# Designing a minibinder against a Pseudoalteromonas Up-regulated in Daf-2 domain-containing protein

The target is an Up-regulated in Daf-2 domain-containing protein from Pseudoalteromonas, or possibly one domain of it.

Target sequence: MSKGNLNVSITNLTGETIYDVSFLHNYKNDAYNEGRTATIEKGETIGVGEVTFWTESENDAANFWWVQFEHFETYYASQLGKFNCELTIDDKTSDGAVRIIVTLDEMTVTPPVSDPKSTKIKATKR

Starting minibinder: EKKRKFKEFKKLVEKFLKIFVKLSPELKKIVELIMKIAENNENPKKFIYFALSLMQSYFAENDDDSDDDDDELVDELQELFVKMFYLAYQ

Backbone model:
């Protein structure tokens, strides 16, 4: 089992400035990673942290991702605990980063080498 | 001030856990252990991780629920998690 670490950015494609932007990543029960930024202007990409993961697991659902942000005083979030986007040894050995792209309806996680994957974002109560 | 925010956080955790048992009764024993830890633990990030792990366990046992858009308990847990996360990462 080989440990990896990748930088993470968030790109704001919601069409407006978003606030209180956070992501949470978890590799099973072994690593928990989070990152926050106060503001991402429309169309901007901001580096928000990094994630630790392992690449030699044979589990298909090992890397889970979650995002939240505020848009015009409404909070938006993806589904907690359901969405995975896997990271591989090719991602680990790349010079790239993980890019999280958000709209009001969708989060897309794009690893540097592996296929991107998307899940729904919904408005939620404060 | 810090004590007041932590008391508010613990109330949200307790509410989250009670609702989660309604959603997933088979994990009740694990929830009971987490409740006892909550009585004596002051690290709010640990409870964020517990909440994430509980939801992961629920969805792993209920895979192929491709769209749970009308599950009121899941929606309520999501709302509580957002509030808990906000308080934990102040």
């Amino acid at each position: 089992m080989s440990k990896g670490n990748l930088n993470v950015s968030i790109t704001n494609l919601t069409g407006e400035t978003i606030y209180d932007v956070s992501f949470l990543h978890n590799y099973k029960n072994d690593a928990y990673n989070e990152g926050r930024t106060a503001t991402i202007e429309k169309g901007e990409t901001i580096g928000v942290g990094e994630v630790t993961f392992w690449t030699e697991s044979e589990n298909d659902a090992a890397n889970f991702w979650w995002v939240q942000f505020e848009h015009f005083e409404t909070y938006y979030a993806s589904q907690l605990g359901k969405f995975n986007c896997e990271l591989t040894i090719d991602d680990k050995t790349s010079d790239g980063a993980v890019r999280i792209i958000v709209t009001l309806d969708e989060m897309t996680v794009t690893p540097p080498v592996s296929d991107p994957k998307s899940t729904k974002i919904k408005a939620t109560k404060r | 001030e810090k004590k007041r925010k932590f008391k508010e956080f613990k109330k949200l955790v307790e509410k989250f856990l009670k609702i989660f048992v309604k959603l997933s009764p088979e994990l009740k024993k694990i929830v009971e252990l987490i409740m006892k830890i909550a009585e004596n633990n002051e690290n709010p990030k640990k409870f964020i991780y517990f909440a994430l792990s509980l939801m992961q366990s629920y969805f792993a046992e209920n895979d192929d629920d491709s769209d749970d858009d009308d599950d009121e308990l899941v929606d309520e847990l999501q709302e509580l998690f957002v509030k808990m996360f906000y308080l934990a990462y102040q």

All structures and effects described here come from computation, so they are plausible predictions that no experiment has verified.

## 1. F59L

What happens when leucine replaces the phenylalanine at position 59, in the binder's third helix?

Result: F59L is expected to hurt, and the starting design remains the incumbent. F59 lies against Q79, G81 and K82 in a target loop, while leucine reaches only the last two. Binder L52 also trades target L80 for F64, and binder D67 loses its salt bridge to target K120. A broad, flat ring may fit this loop better than a branched chain.

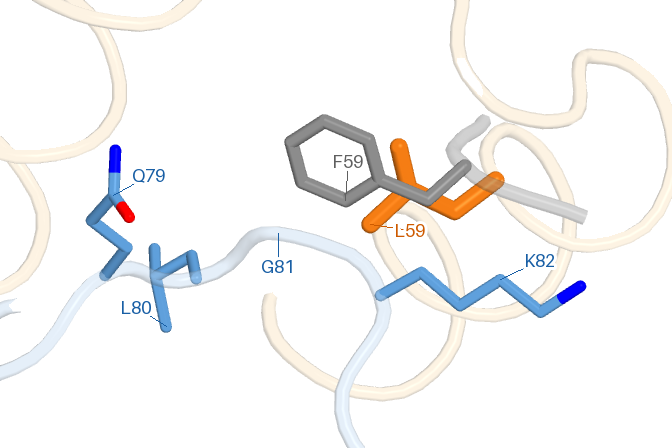
F59L beside target Q79, L80, G81 and K82, with the old side chain in gray, the new one in orange and target residues in blue. Throughout, dashed lines are the polar contacts of just the one model drawn; some don't hold up in repeat predictions, and the text doesn't count them.

## 2. V74L

Does one extra carbon at position 74, in the fourth helix, matter?

Result: V74L is predicted to boost binding and becomes the incumbent. Both side chains merely graze target Q79, and the salt bridges from binder D67 and D68 to target K120 and K82 disappear, so the contacts do not explain the gain. Leucine generally suits a helix better than valine, which may contribute.

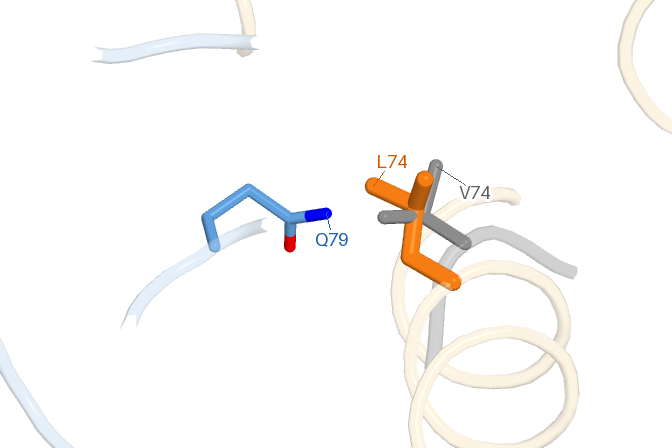
V74L near target Q79.

## 3. K45N/Q78V

What follows from putting asparagine at 45 in the third helix and valine at 78 in the fourth?

Result: Predicted binding is much weaker, and both mutations are dropped. Binder K45 forms a salt bridge with target E34, whereas the shorter, neutral asparagine finds no lasting partner. Binder Q78 hydrogen-bonds to the backbone of target S78 and L80. Valine rests against target Q79 and L80, but its side chain cannot make such bonds. Either polar loss, or both, could be responsible.

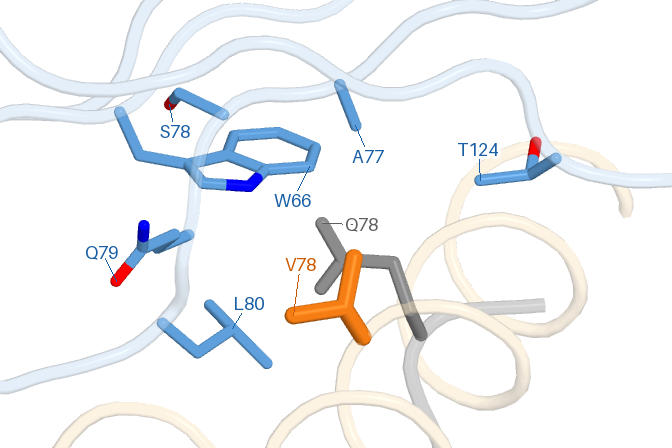
Q78V with target W66, A77, S78, Q79, L80 and T124.

## 4. D63E

How does the binder respond to a longer acid at 63, in the loop between its third and fourth helices?

Result: Predicted affinity is essentially unchanged, so the incumbent stays. Neither residue keeps hold of the target, and the charge is the same.

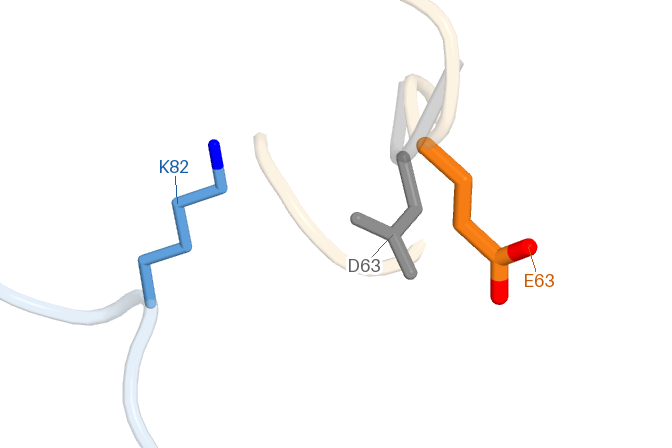
D63E near target K82.

## 5. D65E

And what about the same exchange two residues further along?

Result: D65E is expected to make little difference and is not kept. In the incumbent, binder D65 forms a salt bridge with target K82, and glutamate preserves it. A loop and a flexible lysine can presumably absorb the extra length.

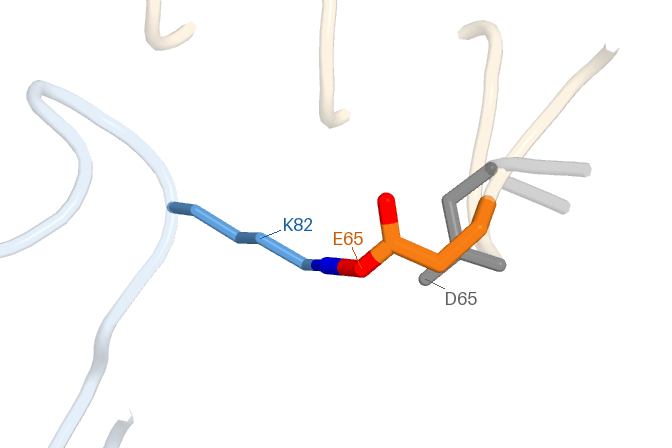
D65E near target K82.

## 6. F59I

How does isoleucine fare at position 59?

Result: This mutant is a far poorer predicted binder and is set aside. Like leucine, isoleucine touches target G81 and K82 but misses Q79. Binder Q56 also loses its hydrogen bond to target N26, and binder L52 leaves target L24 and L80 for F64. Branching close to the backbone may unsettle the way this helix sits.

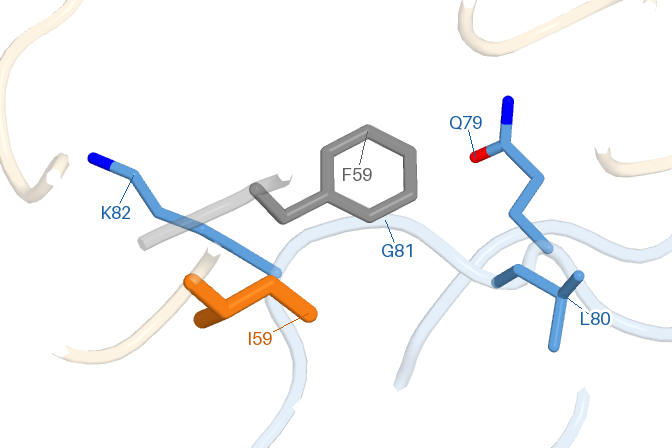
F59I with target Q79, L80, G81 and K82.

## 7. F59Q

What does a polar side chain do in the same place?

Result: F59Q is predicted to diminish binding sharply, so phenylalanine stays. Glutamine touches target G81 and K82 and adds a hydrogen bond to the K82 backbone. However, binder Y49 loses its hydrogen bond to target E34, and binder L52 parts from target L24 and N26. One new bond apparently cannot replace the ring.

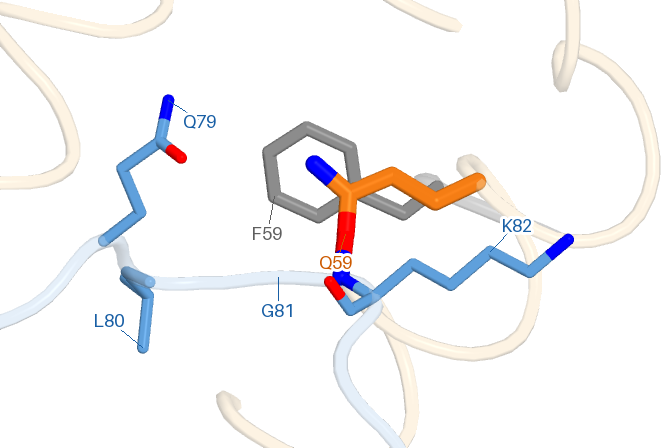
F59Q with target Q79, L80, G81 and K82.

## 8. Y49L/F85I

What if two aromatics, one in the third helix and one in the fourth, become aliphatic?

Result: Predicted affinity decreases greatly, and neither mutation survives. Binder L49 still meets target Y32 but lacks the hydroxyl that bonded to target E34. Binder I85 keeps target W66 while exchanging S22 for Q68. Rings may cover these target strands better, though the two effects cannot be separated.

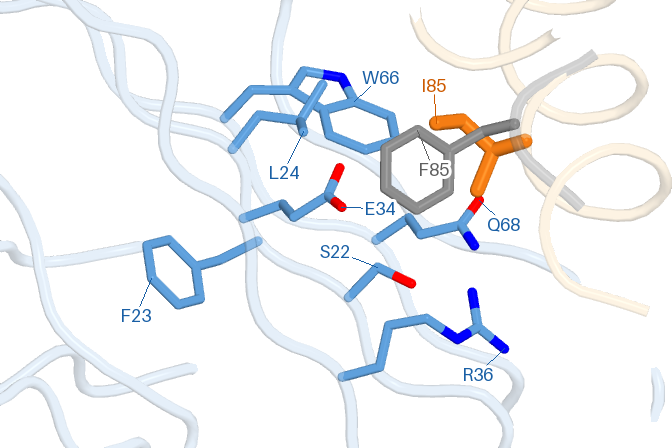
F85I with target S22, L24, W66, Q68 and their neighbors.

## 9. L52M/Q56I

What comes of methionine and isoleucine on successive turns of the third helix?

Result: The pair is expected to help, and this mutant becomes the incumbent. Binder M52 keeps leucine's contacts with target L24, N26, Y32 and L80 and adds F64. Binder I56 gives up glutamine's hydrogen bond to target N26 but lies against N26, F64 and G81. Binder Y49 gains a backbone hydrogen bond to target Y32. Together, the two nonpolar chains probably fill this largely hydrophobic patch more fully.

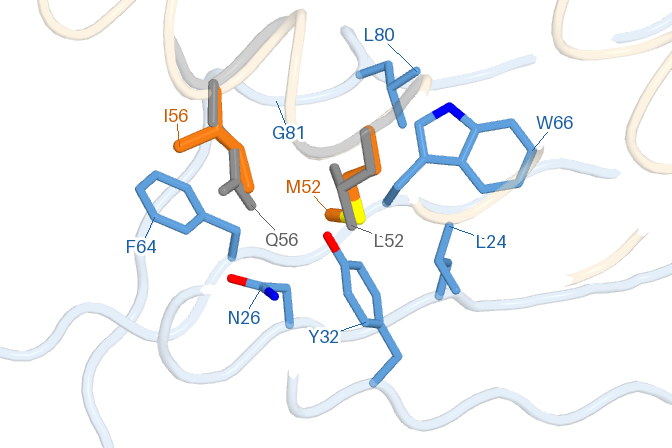
L52M/Q56I with target L24, N26, Y32, F64, W66, L80 and G81.

## 10. F59M/Y89L

How does methionine at 59 combine with leucine at 89, near the binder's C-terminus?

Result: Predicted binding is weaker, and the incumbent stands. Binder M59 retains all three of phenylalanine's partners, target Q79, G81 and K82. Binder L89 still touches target E34 and R36 and keeps the backbone hydrogen bond to R36, but loses tyrosine's bond to E34. That bond or either missing ring could account for the decline.

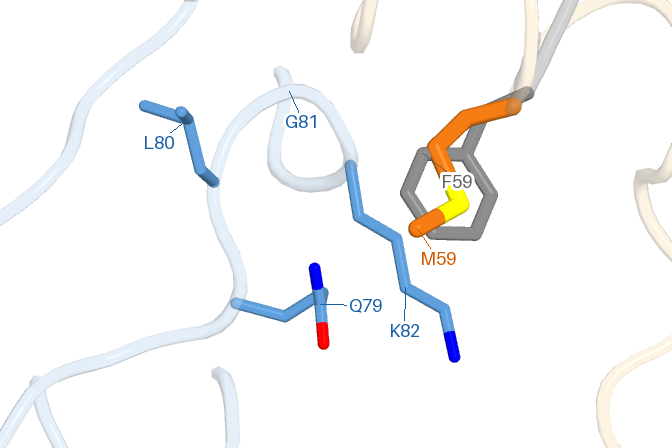
F59M with target Q79, L80, G81 and K82.

## 11. F81L

What is the effect of leucine at 81, in the fourth helix?

Result: F81L is a poorer predicted binder and is discarded. Binder F81 spans target L24, W66 and L80, while leucine falls short of L24. Its neighbors rearrange: binder Y49 picks up target L24, and binder M52 gains target W66 but loses N26 and L80. This single mutation suggests that the hydrophobic center needs the ring's bulk.

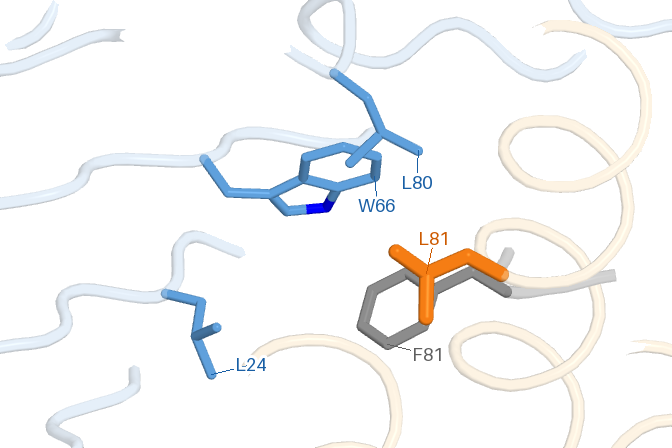
F81L with target L24, W66 and L80.

## 12. A51F/L74V/E79K/F85Y

What happens when phenylalanine at 51 in the third helix accompanies three mutations in the fourth?

Result: The combination is expected to hurt, so none of it is kept. Binder Y85 adds a hydrogen bond to target S22 and reaches L24 and Q68, while binder F51, like alanine, only brushes target L80. Binder E79 lies against target T124 and K125, but K79 almost lets go, perhaps repelled by the positively charged tail. L74V undoes an earlier gain, and binder Y49 loses its hydrogen bonds to target Y32 and E34. No single cause can be picked out.

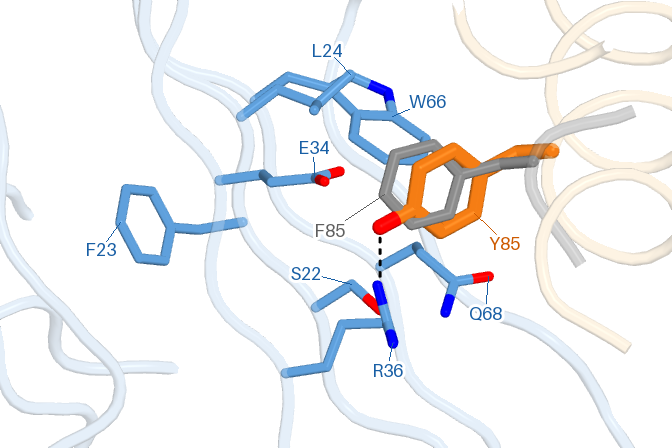
F85Y with target S22, L24, W66, Q68 and their neighbors.

## 13. M35L/F59Y/Q78D/F85H

How does a mutant fare with leucine at 35 in the second helix and new residues at 59, 78 and 85?

Result: Predicted affinity increases, and all four mutations enter the incumbent. Binder position 35 has no stable target contact before or after. Binder Y59 keeps a ring against target G81 and K82 but lets go of Q79. Binder D78 retains the hydrogen bond to the backbone of target L80, though not S78, and binder H85 holds target W66 while swapping S22 for Q68.

These contacts do not explain the gain, and no one mutation can claim it. They do suggest that missing target Q79 is not enough to explain the earlier results at 59, where the ring may matter more.

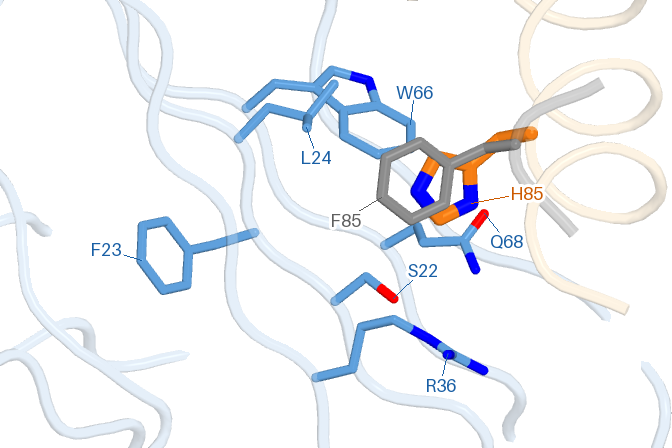
F85H with target S22, L24, W66, Q68 and their neighbors.

## 14. E72K/L74I

What do a charge reversal and a leucine isomer do early in the fourth helix?

Result: Predicted binding is about the same, and the incumbent is retained. Binder position 72 stays clear of the target with either charge, and I74 only skims target Q79, consistent with both lying outside the main interface.

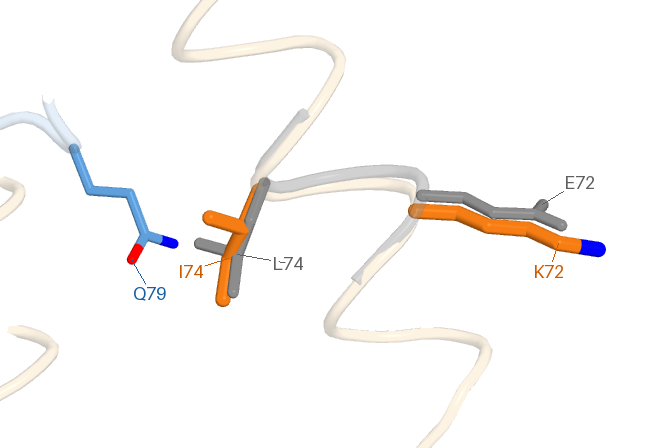
L74I/E72K near target Q79.

## 15. F16V/K45R/K83E/Y89P

What is the net effect of four mutations across the first, third and fourth helices?

Result: This set is predicted to diminish binding and is not carried forward. Binder P89 loses all of tyrosine's contacts with target E34 and R36, and proline tends to disrupt helices. Binder R45 keeps the salt bridge to target E34 but brings its positive charge close to target R36. Binder E83 gains a salt bridge with target R126 in place of a hydrogen bond to its backbone, while binder V16 loses a faint touch on target L80. Losing Y89 is a plausible cause, but it is not isolated.

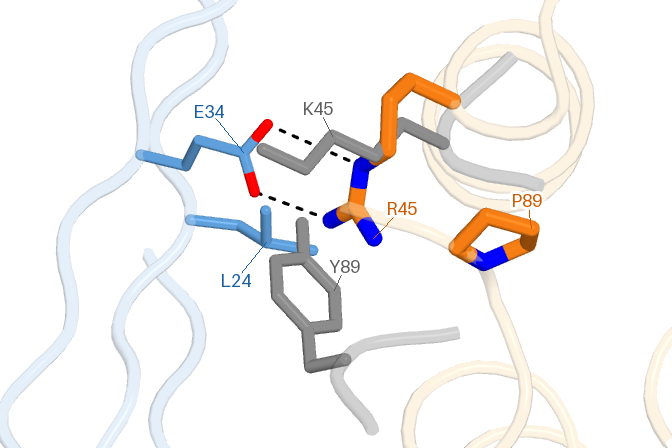
Y89P/K45R with target L24 and E34, the old binder superimposed on the new pose.

## 16. I30E/Y58F

What about adding a charge at 30 in the second helix and removing a hydroxyl at 58 in the third?

Result: The pair is expected neither to help nor to hurt appreciably, and the incumbent holds. Neither binder position engages the target consistently, before or after.

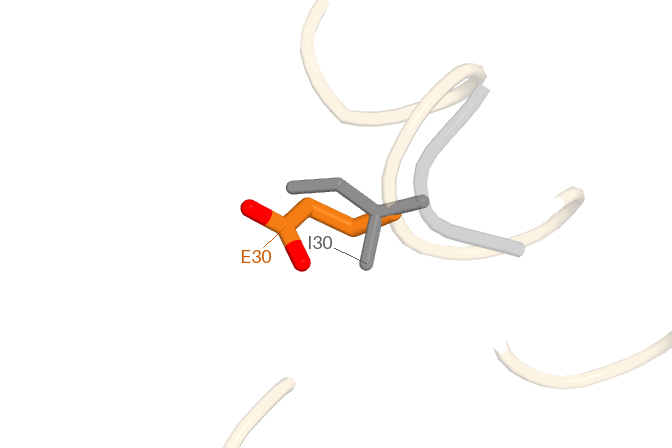
I30E, with no target residue near enough to be drawn.

## What this target wants

The best design is mutant 13, which carries M35L/L52M/Q56I/F59Y/V74L/Q78D/F85H. It is a far better predicted binder than the start, and its interface is modelled with confidence.

Final sequence: EKKRKFKEFKKLVEKFLKIFVKLSPELKKIVELILKIAENNENPKKFIYFAMSLMISYYAENDDDSDDDDDELLDELDELFVKMHYLAYQ

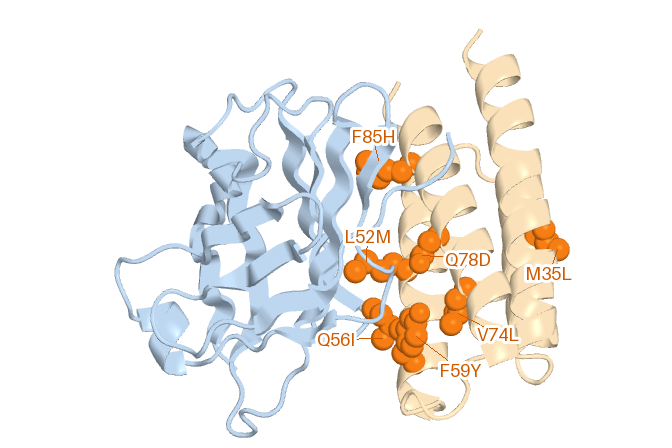
The final complex, with the target in pale blue, the binder in pale orange and side chains that differ from the start as orange spheres.

The predictions favor a hydrophobic center built from the binder's third and fourth helices. Binder M52, M55, I56 and F81 cover the patch formed by target L24, Y32, F64, W66 and L80. Methionine at 52 and isoleucine at 56 are favored as a pair, and phenylalanine is preferred to leucine at 81.

Around that center, the predictions favor rings. Binder position 59 appears to want phenylalanine or tyrosine against target G81 and K82, rather than leucine, isoleucine or glutamine. Binder Y49 meets target Y32, H85 meets target W66 and Q68, and Y89 meets target E34 and R36, although evidence for these three comes only from combined mutations.

At the rim, the favored design pairs binder K45 with target E34 and binder D75 with target K122, hydrogen-bonds binder S53 to target N29 and Y32, and offers a polar side chain at 78 to the backbone of target L80. Leucine is preferred to valine at binder position 74, while the mutations tried at 30, 58, 63, 65 and 72 appear tolerated.

The predictions argue against replacing interface rings with aliphatic chains, removing the polar contacts at binder positions 45 and 78 together, or accepting a new hydrogen bond or salt bridge at the cost of established packing.